# Designing a nanobody against a DUF1844 domain-containing protein

The target was a DUF1844 domain-containing protein from unclassified Spirochaetota.

Target sequence (possibly one domain of the protein): MNRIGFNFVSYIMLLYQSGLIALGRIPNPLSTEVDLDIEETKSILDLLEMLKEKTAGNLDDEEIRTLDMVSETLRNGYIEELSKAATENKDRSSNEIDEGDEFEVH

Starting nanobody, numbered sequentially along the chain: QVQLQESGGGLVQPGGSLRLSCIASGRTDGIFAIGWFRQVPGKERTFVSGIRGVLGPKYYVNSVKGRFTISRDRAKNTVYLQMNSLKPEDTAVYYCAAYDFLLQEKYWGQGTQVTVSS

Predicted starting complex, target first:
Amino acid sequence: MNRIGFNFVSYIMLLYQSGLIALGRIPNPLSTEVDLDIEETKSILDLLEMLKEKTAGNLDDEEIRTLDMVSETLRNGYIEELSKAATENKDRSSNEIDEGDEFEVH
Amino acid sequence: QVQLQESGGGLVQPGGSLRLSCIASGRTDGIFAIGWFRQVPGKERTFVSGIRGVLGPKYYVNSVKGRFTISRDRAKNTVYLQMNSLKPEDTAVYYCAAYDFLLQEKYWGQGTQVTVSS
Repeated sequence: MNRIGFNFVSYIMLLYQSGLIALGRIPNPLSTEVDLDIEETKSILDLLEMLKEKTAGNLDDEEIRTLDMVSETLRNGYIEELSKAATENKDRSSNEIDEGDEFEVH
Repeated sequence: QVQLQESGGGLVQPGGSLRLSCIASGRTDGIFAIGWFRQVPGKERTFVSGIRGVLGPKYYVNSVKGRFTISRDRAKNTVYLQMNSLKPEDTAVYYCAAYDFLLQEKYWGQGTQVTVSS
């Protein structure tokens, strides 16, 4: 059946687009800005895990593959951005120590 | 396919407050982004604030952060923009906008005038 309405696969693809926006991979469709929102990305991943649990045993093969692909892709992006943020925070703290005498870090 | 109706504009003094409302009707299933733009005569519409996704994370242009708050009442299909500490530069026509992720199209309301003047 052609995908010409709102169904499970299209819903998961909307969550995928939301995750890509939150990861800063594509622009926000309203603001047109490209921004990283780690908290939103985590929330989308938690939602996808909840959907996996609640739909277990009730999905066809395409639905399973779509949910798995979206979850894996967004999780890999999330891990990548967490790793980059940790490196950037370490570099920023080191630079601030070298430049100043304040204890606060941004 | 979605229709947007704004209300709540008006004339206020600097430092005052207004609350804009946007009621969405029609086919809303694909609407994962909704928010507010504003337009000063002779200029392009510019983004003000939006809500995106199922979880509803909120976004603001820097000039309104801390002064404007966007919120959503899903039961009423209504999005609000609470505008506090209004400044003359906030004077504009405010438009509700929605992005339909399924159709990949943006929809607009008719606009509501906000005027901040002494």

All structures and outcomes here were computed, with each verdict resting on a predicted interface's score and none on an experiment.

## Step 1: G35F/Y59W/Y99R

The nanobody's Gly35 (CDR1) grazed the target's Leu30, Tyr59 (CDR2) hydrogen-bonded to target Glu40, and Tyr99 (CDR3) rested on target Pro29. The triple mutant was a far poorer predicted binder than the starting design, which remained the baseline. It could not be placed reliably on the target. Crowding at position 35 or the loss of either tyrosine could have been responsible.

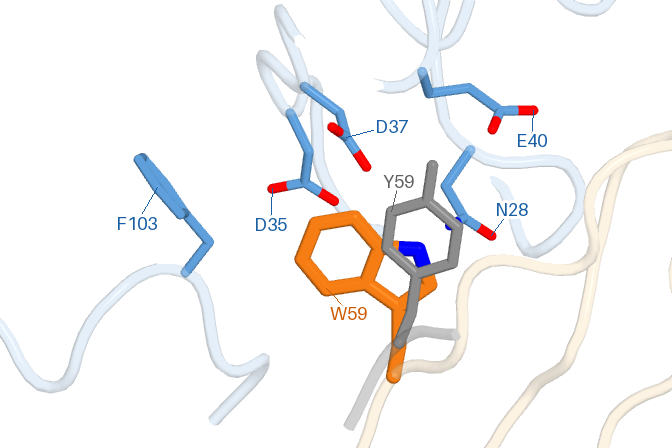
Y59W near target Asn28, Asp37 and Glu40, with the old side chain gray, the new one orange and target residues blue. Dashes in these pictures mark polar contacts in a single prediction; a bond that most other predictions lack is treated as absent in the text.

## Step 2: F32V/I34V/K106L

In CDR1, Phe32 lay against the target's Leu14. Ile34 and CDR3's Lys106 brushed target Leu30, the lysine also skimming Pro29. The score was essentially unchanged, and the baseline stayed. Val32 still reached Leu14, suggesting that this contact needed no aromatic ring, while Val34 and Leu106 remained marginal. Elsewhere, Val54 lost target Tyr11 and Tyr59 lost its bond to Glu40.

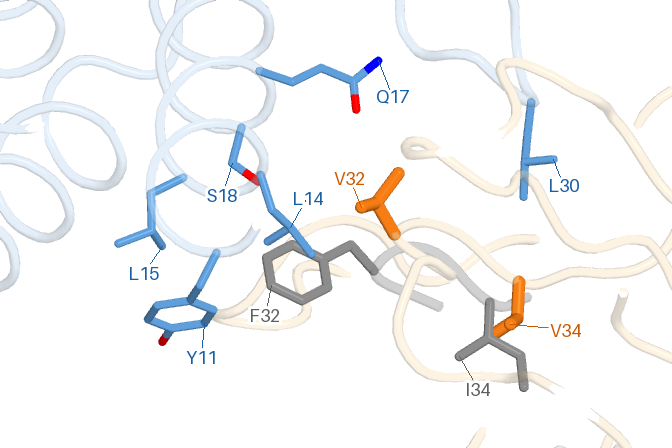
F32V/I34V with target Leu14, Gln17, Ser18 and Leu30.

## Step 3: D29F/R52K/L102M

Asp29 (CDR1) and Leu102 (CDR3) both contacted the target's Phe6. Arg52 (CDR2) formed a salt bridge with target Glu40, leaned on Ile21 and hydrogen-bonded to the Ser18 backbone. This variant was far inferior by the score and was discarded. No dependable pose emerged to show which mutation mattered, although aspartate to phenylalanine was the sharpest chemical change.

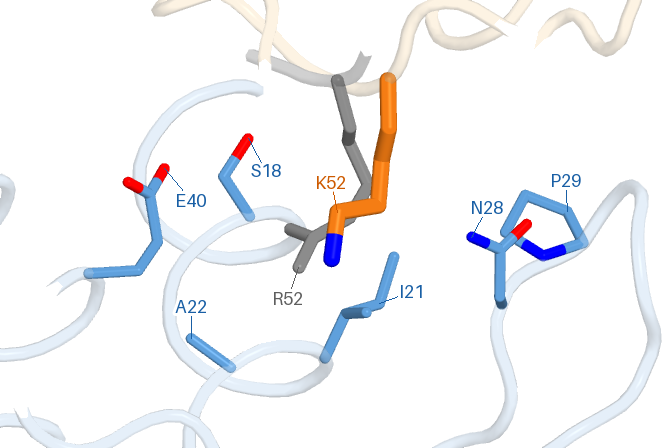
R52K beside target Ser18, Ile21 and Glu40.

## Step 4: V54A

Val54 in CDR2 sat against Tyr11 and Leu15 on a target helix. With alanine there, the design was a comparable predicted binder, and valine was retained. Ala54 only skimmed target Leu15 and Ser18, so the valine's hydrophobic contacts apparently contributed little.

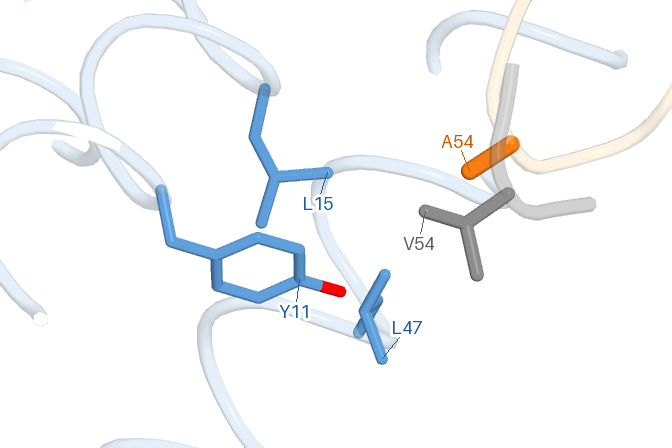
V54A near target Tyr11, Leu15 and Leu47.

## Step 5: F32W/I34F/Y99G

The nanobody's Phe32 contacted target Leu14, Ile34 grazed Leu30, and Tyr99 covered Pro29. The result was a much poorer predicted binder and was dropped. Its placement was uncertain. Larger rings may have crowded CDR1, while glycine left no side chain to meet Pro29.

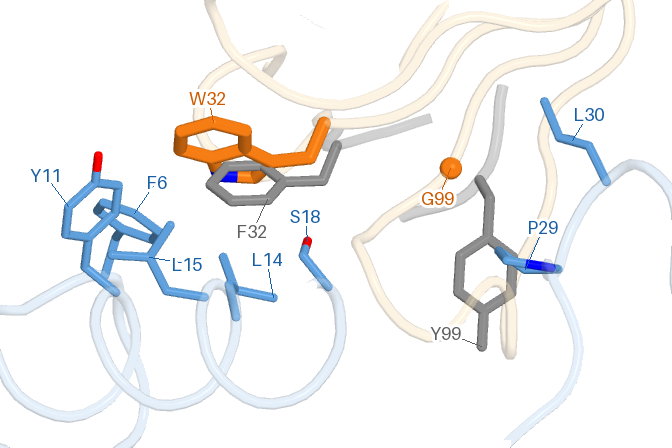
F32W/Y99G overlaid on the baseline pose, with target Leu14, Ser18 and Pro29.

## Step 6: D29I/A33K/P57Y

Asp29 touched the target's Phe6, Ala33 (CDR1) its Leu30, and Pro57 (CDR2) its Glu40. By the score, the mutant was greatly inferior, so the baseline held. No convincing complex was predicted. A long, charged lysine would plausibly fit badly against Leu30, but its effect was not isolated.

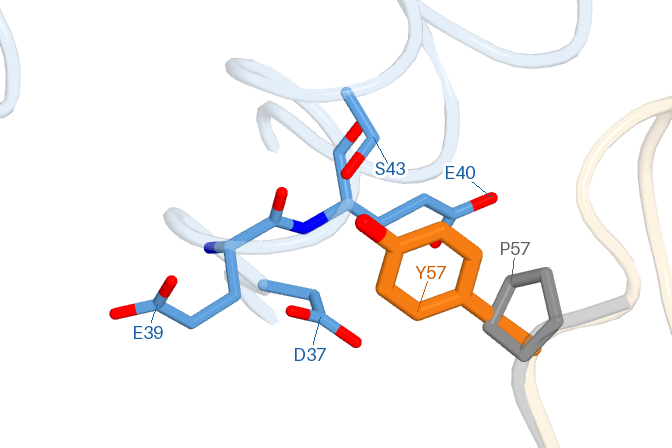
P57Y overlaid on the baseline pose, near target Asp37, Glu40 and Ser43.

## Step 7: L102A

Leu102 in CDR3 lay against Phe6, in a loop near the target's N-terminus. Shortening it gave a better predicted binder, which became the baseline. Ala102 made no consistent contact with the target, so its own interactions did not explain the gain. The nanobody may have settled differently, since Phe32 now met target Gln17, Ser18, Ile21 and Pro29.

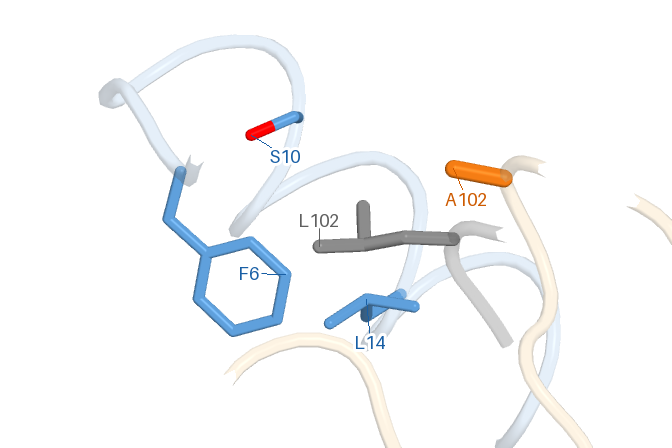
L102A with target Phe6, Ser10 and Leu14.

## Step 8: L55R/Y99N/F101L

Leu55 (CDR2) contacted the target's Ser43 and Ile44, Tyr99 its Pro29, and Phe101 (CDR3) its Leu14 and Gln17. This combination was far inferior by the score and was not kept. It yielded no trustworthy pose. Removing two CDR3 rings probably cost packing surface, and arginine brought charge beside the nonpolar Ile44.

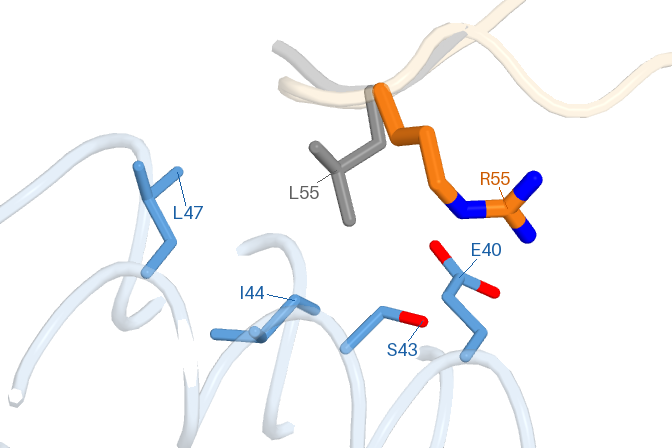
L55R overlaid on the baseline pose, with target Glu40, Ser43, Ile44 and Leu47.

## Step 9: G30I/G35M/R52N

In CDR1, Gly30 had no persistent target contact and Gly35 skimmed the target's Leu30. Arg52 lay on target Ile21 and paired with Glu40. A far poorer predicted binder resulted, leaving the baseline in place. The complex was too uncertain to interpret, but neutral asparagine could not form a salt bridge, and methionine may have lacked room at position 35.

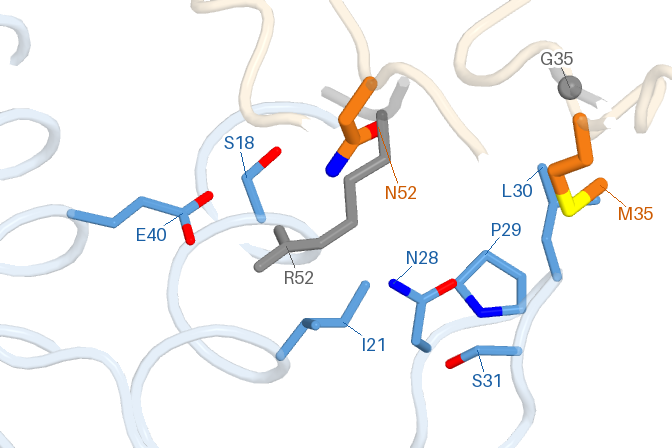
R52N/G35M overlaid on the baseline pose, with target Ile21, Leu30 and Glu40.

## Step 10: F32S/A33G/R52F

Phe32 spanned the target's Gln17, Ser18, Ile21 and Pro29, Ala33 met its Leu30, and Arg52 contacted its Ile21 and Glu40. The variant was inferior by the score and was set aside. Ser32 hydrogen-bonded to Gln17, Gly33 scarcely reached Leu30, and Phe52 lay against target Asn28 and Leu30. Both the salt bridge and Tyr59's bond to Glu40 disappeared. The new contacts probably could not repay the lost charge pairing and helix packing.

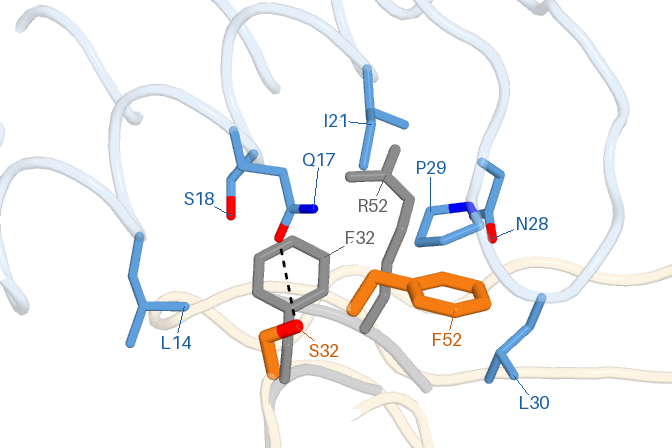
R52F/F32S with target Gln17, Ile21, Asn28 and Leu30.

## Step 11: G30S/F32L/P57V

The nanobody's Gly30 made no lasting contact, Phe32 covered target Gln17, Ser18, Ile21 and Pro29, and Pro57 rested on target Glu40. The mutant was a better predicted binder, and all three mutations joined Ala102 in the new baseline.

Ser30 now touched target Phe6, as did Asp29. Leu32 ran along the target helix at Leu14, Gln17, Ser18 and Ile21, while Val57 stayed on Glu40. Tyr59 moved its hydrogen bond from Glu40 to target Asn28, and Leu55 lost Ile44. Closer fitting of CDR1 may have helped, though no single mutation could be credited.

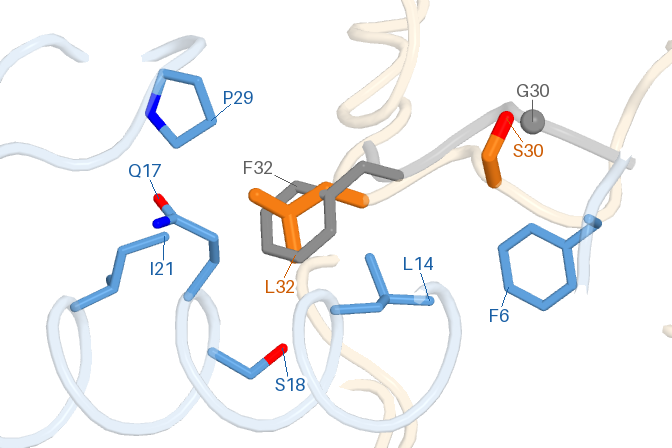
F32L/G30S with target Phe6, Leu14, Gln17, Ser18 and Ile21.

## Step 12: V54I/L55A/Y99R

Val54 contacted the target's Leu15, Leu55 its Ser43, and Tyr99 its Pro29. The score marked this design as far inferior, and it was rejected. Ile54 only grazed Leu15, and Ala55 had no stable contact. Arg99 still lay on Pro29 and hydrogen-bonded to its backbone, while Leu32 and Ala33 also reached that proline. Since trimming position 54 had been tolerated, losing Leu55 or the tyrosine ring seemed the likelier cause.

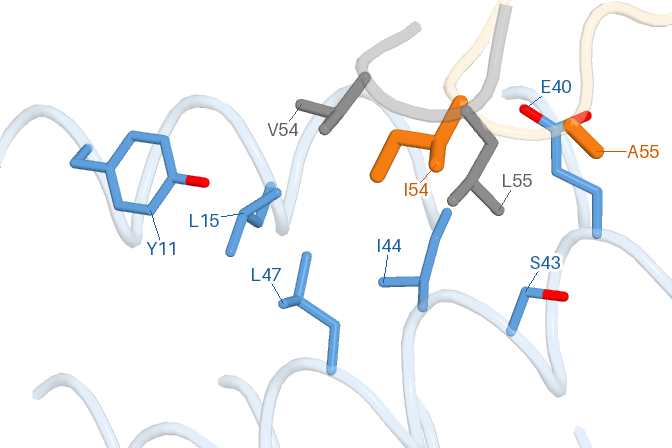
V54I/L55A near target Leu15, Ser43 and Ile44.

## Step 13: I34T/R52K/A102M

Ile34 brushed the target's Leu30, and Ala102 had no regular partner. Arg52 lay on target Ile21 and formed salt bridges with Asp37 and Glu40. The design was superior by the score and became the baseline, with all three mutations carried forward.

Lys52 kept Ile21 and Glu40 but not Asp37, and Thr34 stayed peripheral. Met102 reached target Phe6, as did Phe101, so fuller hydrophobic coverage of that ring may have helped. Lys52 and Met102 had both appeared in step 3, which cast suspicion on D29F there, although the backgrounds differed.

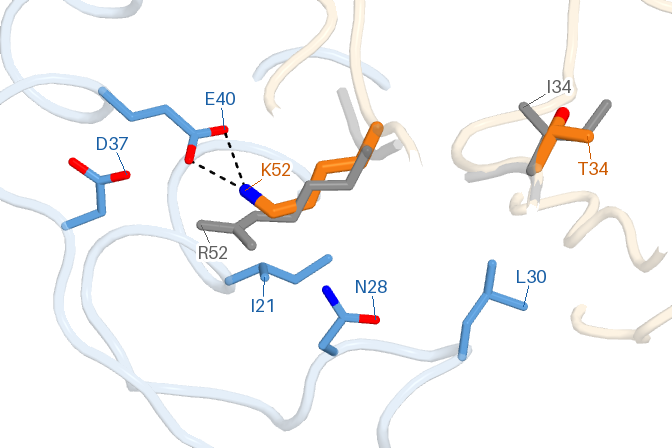
R52K/I34T with target Ile21, Leu30, Asp37 and Glu40.

## Step 14: D29S/L32I/F101Y

Asp29 touched the target's Phe6, Leu32 its Leu14, Gln17 and Ile21, and Phe101 its Phe6, Met13 and Leu14. These mutations produced a poorer predicted binder and were not adopted. Ser29 kept Phe6, and Ile32 exchanged Ile21 for Ser18. Tyr101 hydrogen-bonded to the backbone of target Ser10 and Leu14 and lay on Met13, Leu14 and Gln17, but left Phe6, as did Ser30 and Met102. Uncovering Phe6 may have outweighed the added hydrogen bonding.

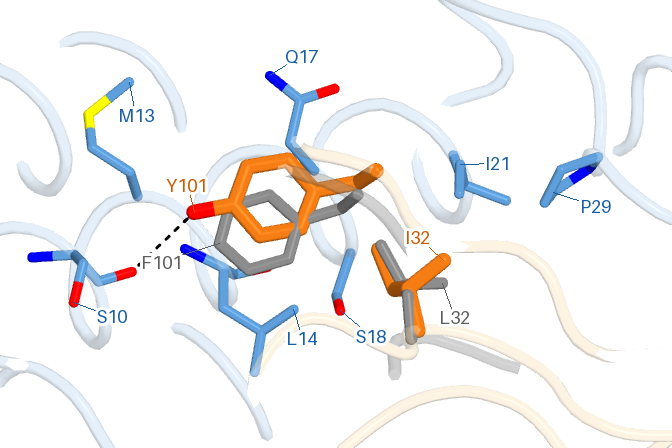
F101Y/L32I with target Ser10, Met13, Leu14, Gln17 and Ile21.

## Step 15: G35P

The nanobody's Gly35 made only glancing contact with target Leu30. Proline alone made the design a far poorer predicted binder, so glycine stayed. No credible pose was found. Proline restricts the backbone and removes its amide hydrogen, which may have disturbed the nanobody's strand. It also adds bulk, as phenylalanine and methionine had here.

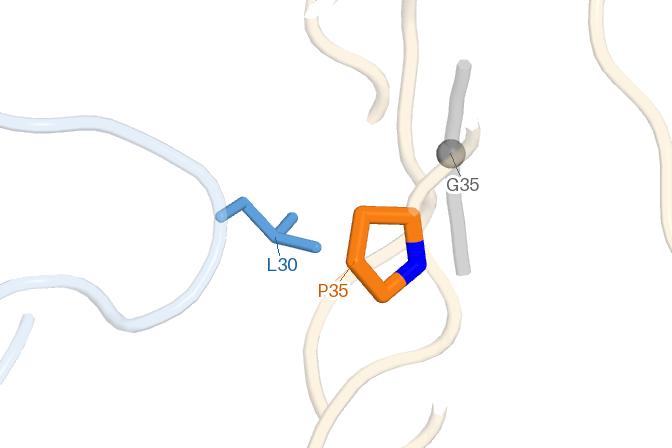
G35P beside target Leu30.

## Step 16: T34V/G35Y/Y99I

Thr34 and Gly35 both skimmed the target's Leu30, and Tyr99 lay on its Pro29. The variant was much inferior by the score, and the baseline stood. Its position on the target was unresolved. Val34 had been tolerated in step 2, which pointed toward bulk at position 35, loss of the ring at 99, or both.

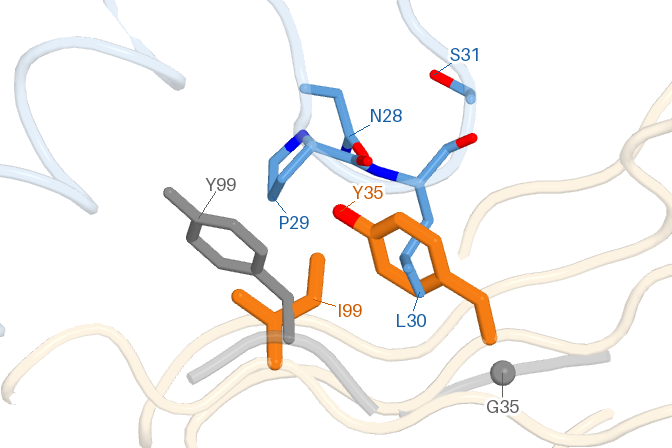
Y99I/G35Y overlaid on the baseline pose, with target Asn28, Pro29, Leu30 and Ser31.

## Step 17: D29F/K52R/V57P

Asp29 contacted the target's Phe6, Lys52 its Ile21 and Glu40, and Val57 its Glu40. The mutant proved a far poorer predicted binder and was not carried forward. Each new residue kept its predecessor's contacts, but Ser30 lost target Phe6, Leu32 lost Ile21, and Val54 lost Leu15. Arg52 and Pro57 had served in earlier baselines, so Phe29 was the main suspect, perhaps because it displaced CDR1.

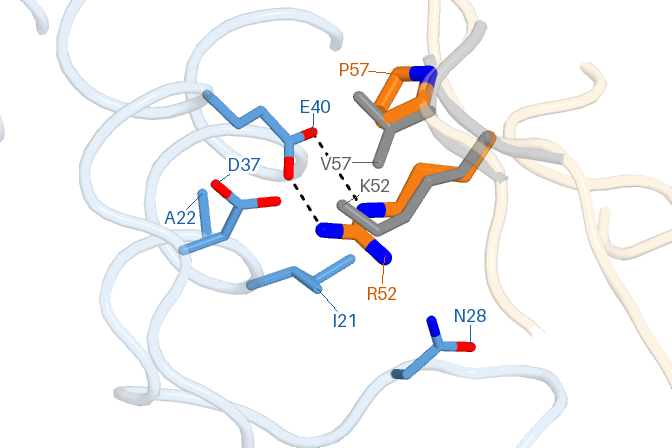
K52R/V57P with target Ile21, Asp37 and Glu40.

## The best design

The best design came from step 13 and differed from the start by G30S/F32L/I34T/R52K/P57V/L102M. It was a far better predicted binder than the starting nanobody, with a confidently modelled interface.

Final sequence: QVQLQESGGGLVQPGGSLRLSCIASGRTDSILATGWFRQVPGKERTFVSGIKGVLGVKYYVNSVKGRFTISRDRAKNTVYLQMNSLKPEDTAVYYCAAYDFMLQEKYWGQGTQVTVSS

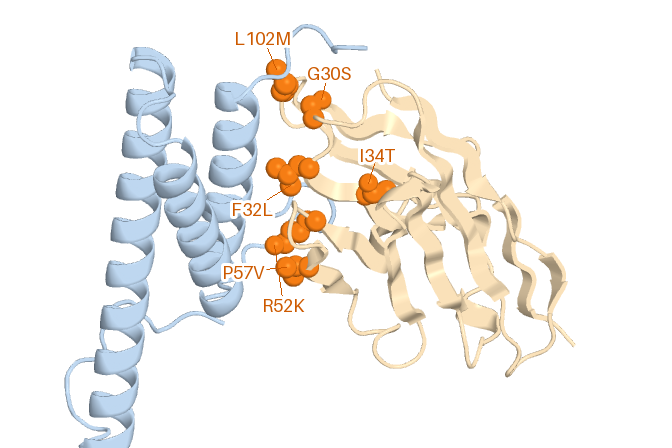
The whole final complex, with the target pale blue, the nanobody pale orange and side chains that differ from the start as orange spheres.

## What this target wants from a binder

The predictions favored broad coverage of the target's Phe6 and the neighboring helix. Binder Asp29, Ser30, Phe101 and Met102 gathered around Phe6, with Phe101 extending to Met13 and Leu14. A medium hydrophobic side chain, Leu32, suited the helix face at Leu14, Gln17 and Ile21. Position 102 was less clear-cut, since both alanine and methionine featured in improvements.

The target's loop from Asn28 to Ser31 was met largely by aromatic rings. Binder Tyr99 lay on Pro29, Tyr59 hydrogen-bonded to Asn28, and framework Phe37 and Phe47 surrounded Leu30 together with Ala33 and Lys106. At binder position 52, the predictions favored lysine or arginine, whose long chain could lie on target Ile21 while its charge paired with Glu40. Positions 34 and 54 appeared more forgiving.

The predictions argued against replacing binder Gly35, Tyr99 or Asp29, or removing the charge at position 52, because every such variant was a poorer predicted binder. Only G35P was tested alone, so the other warnings remained inferences from combined mutations. Overall, the predictions favored preserving nonpolar packing and the Glu40 salt bridge over trading them for new hydrogen bonds.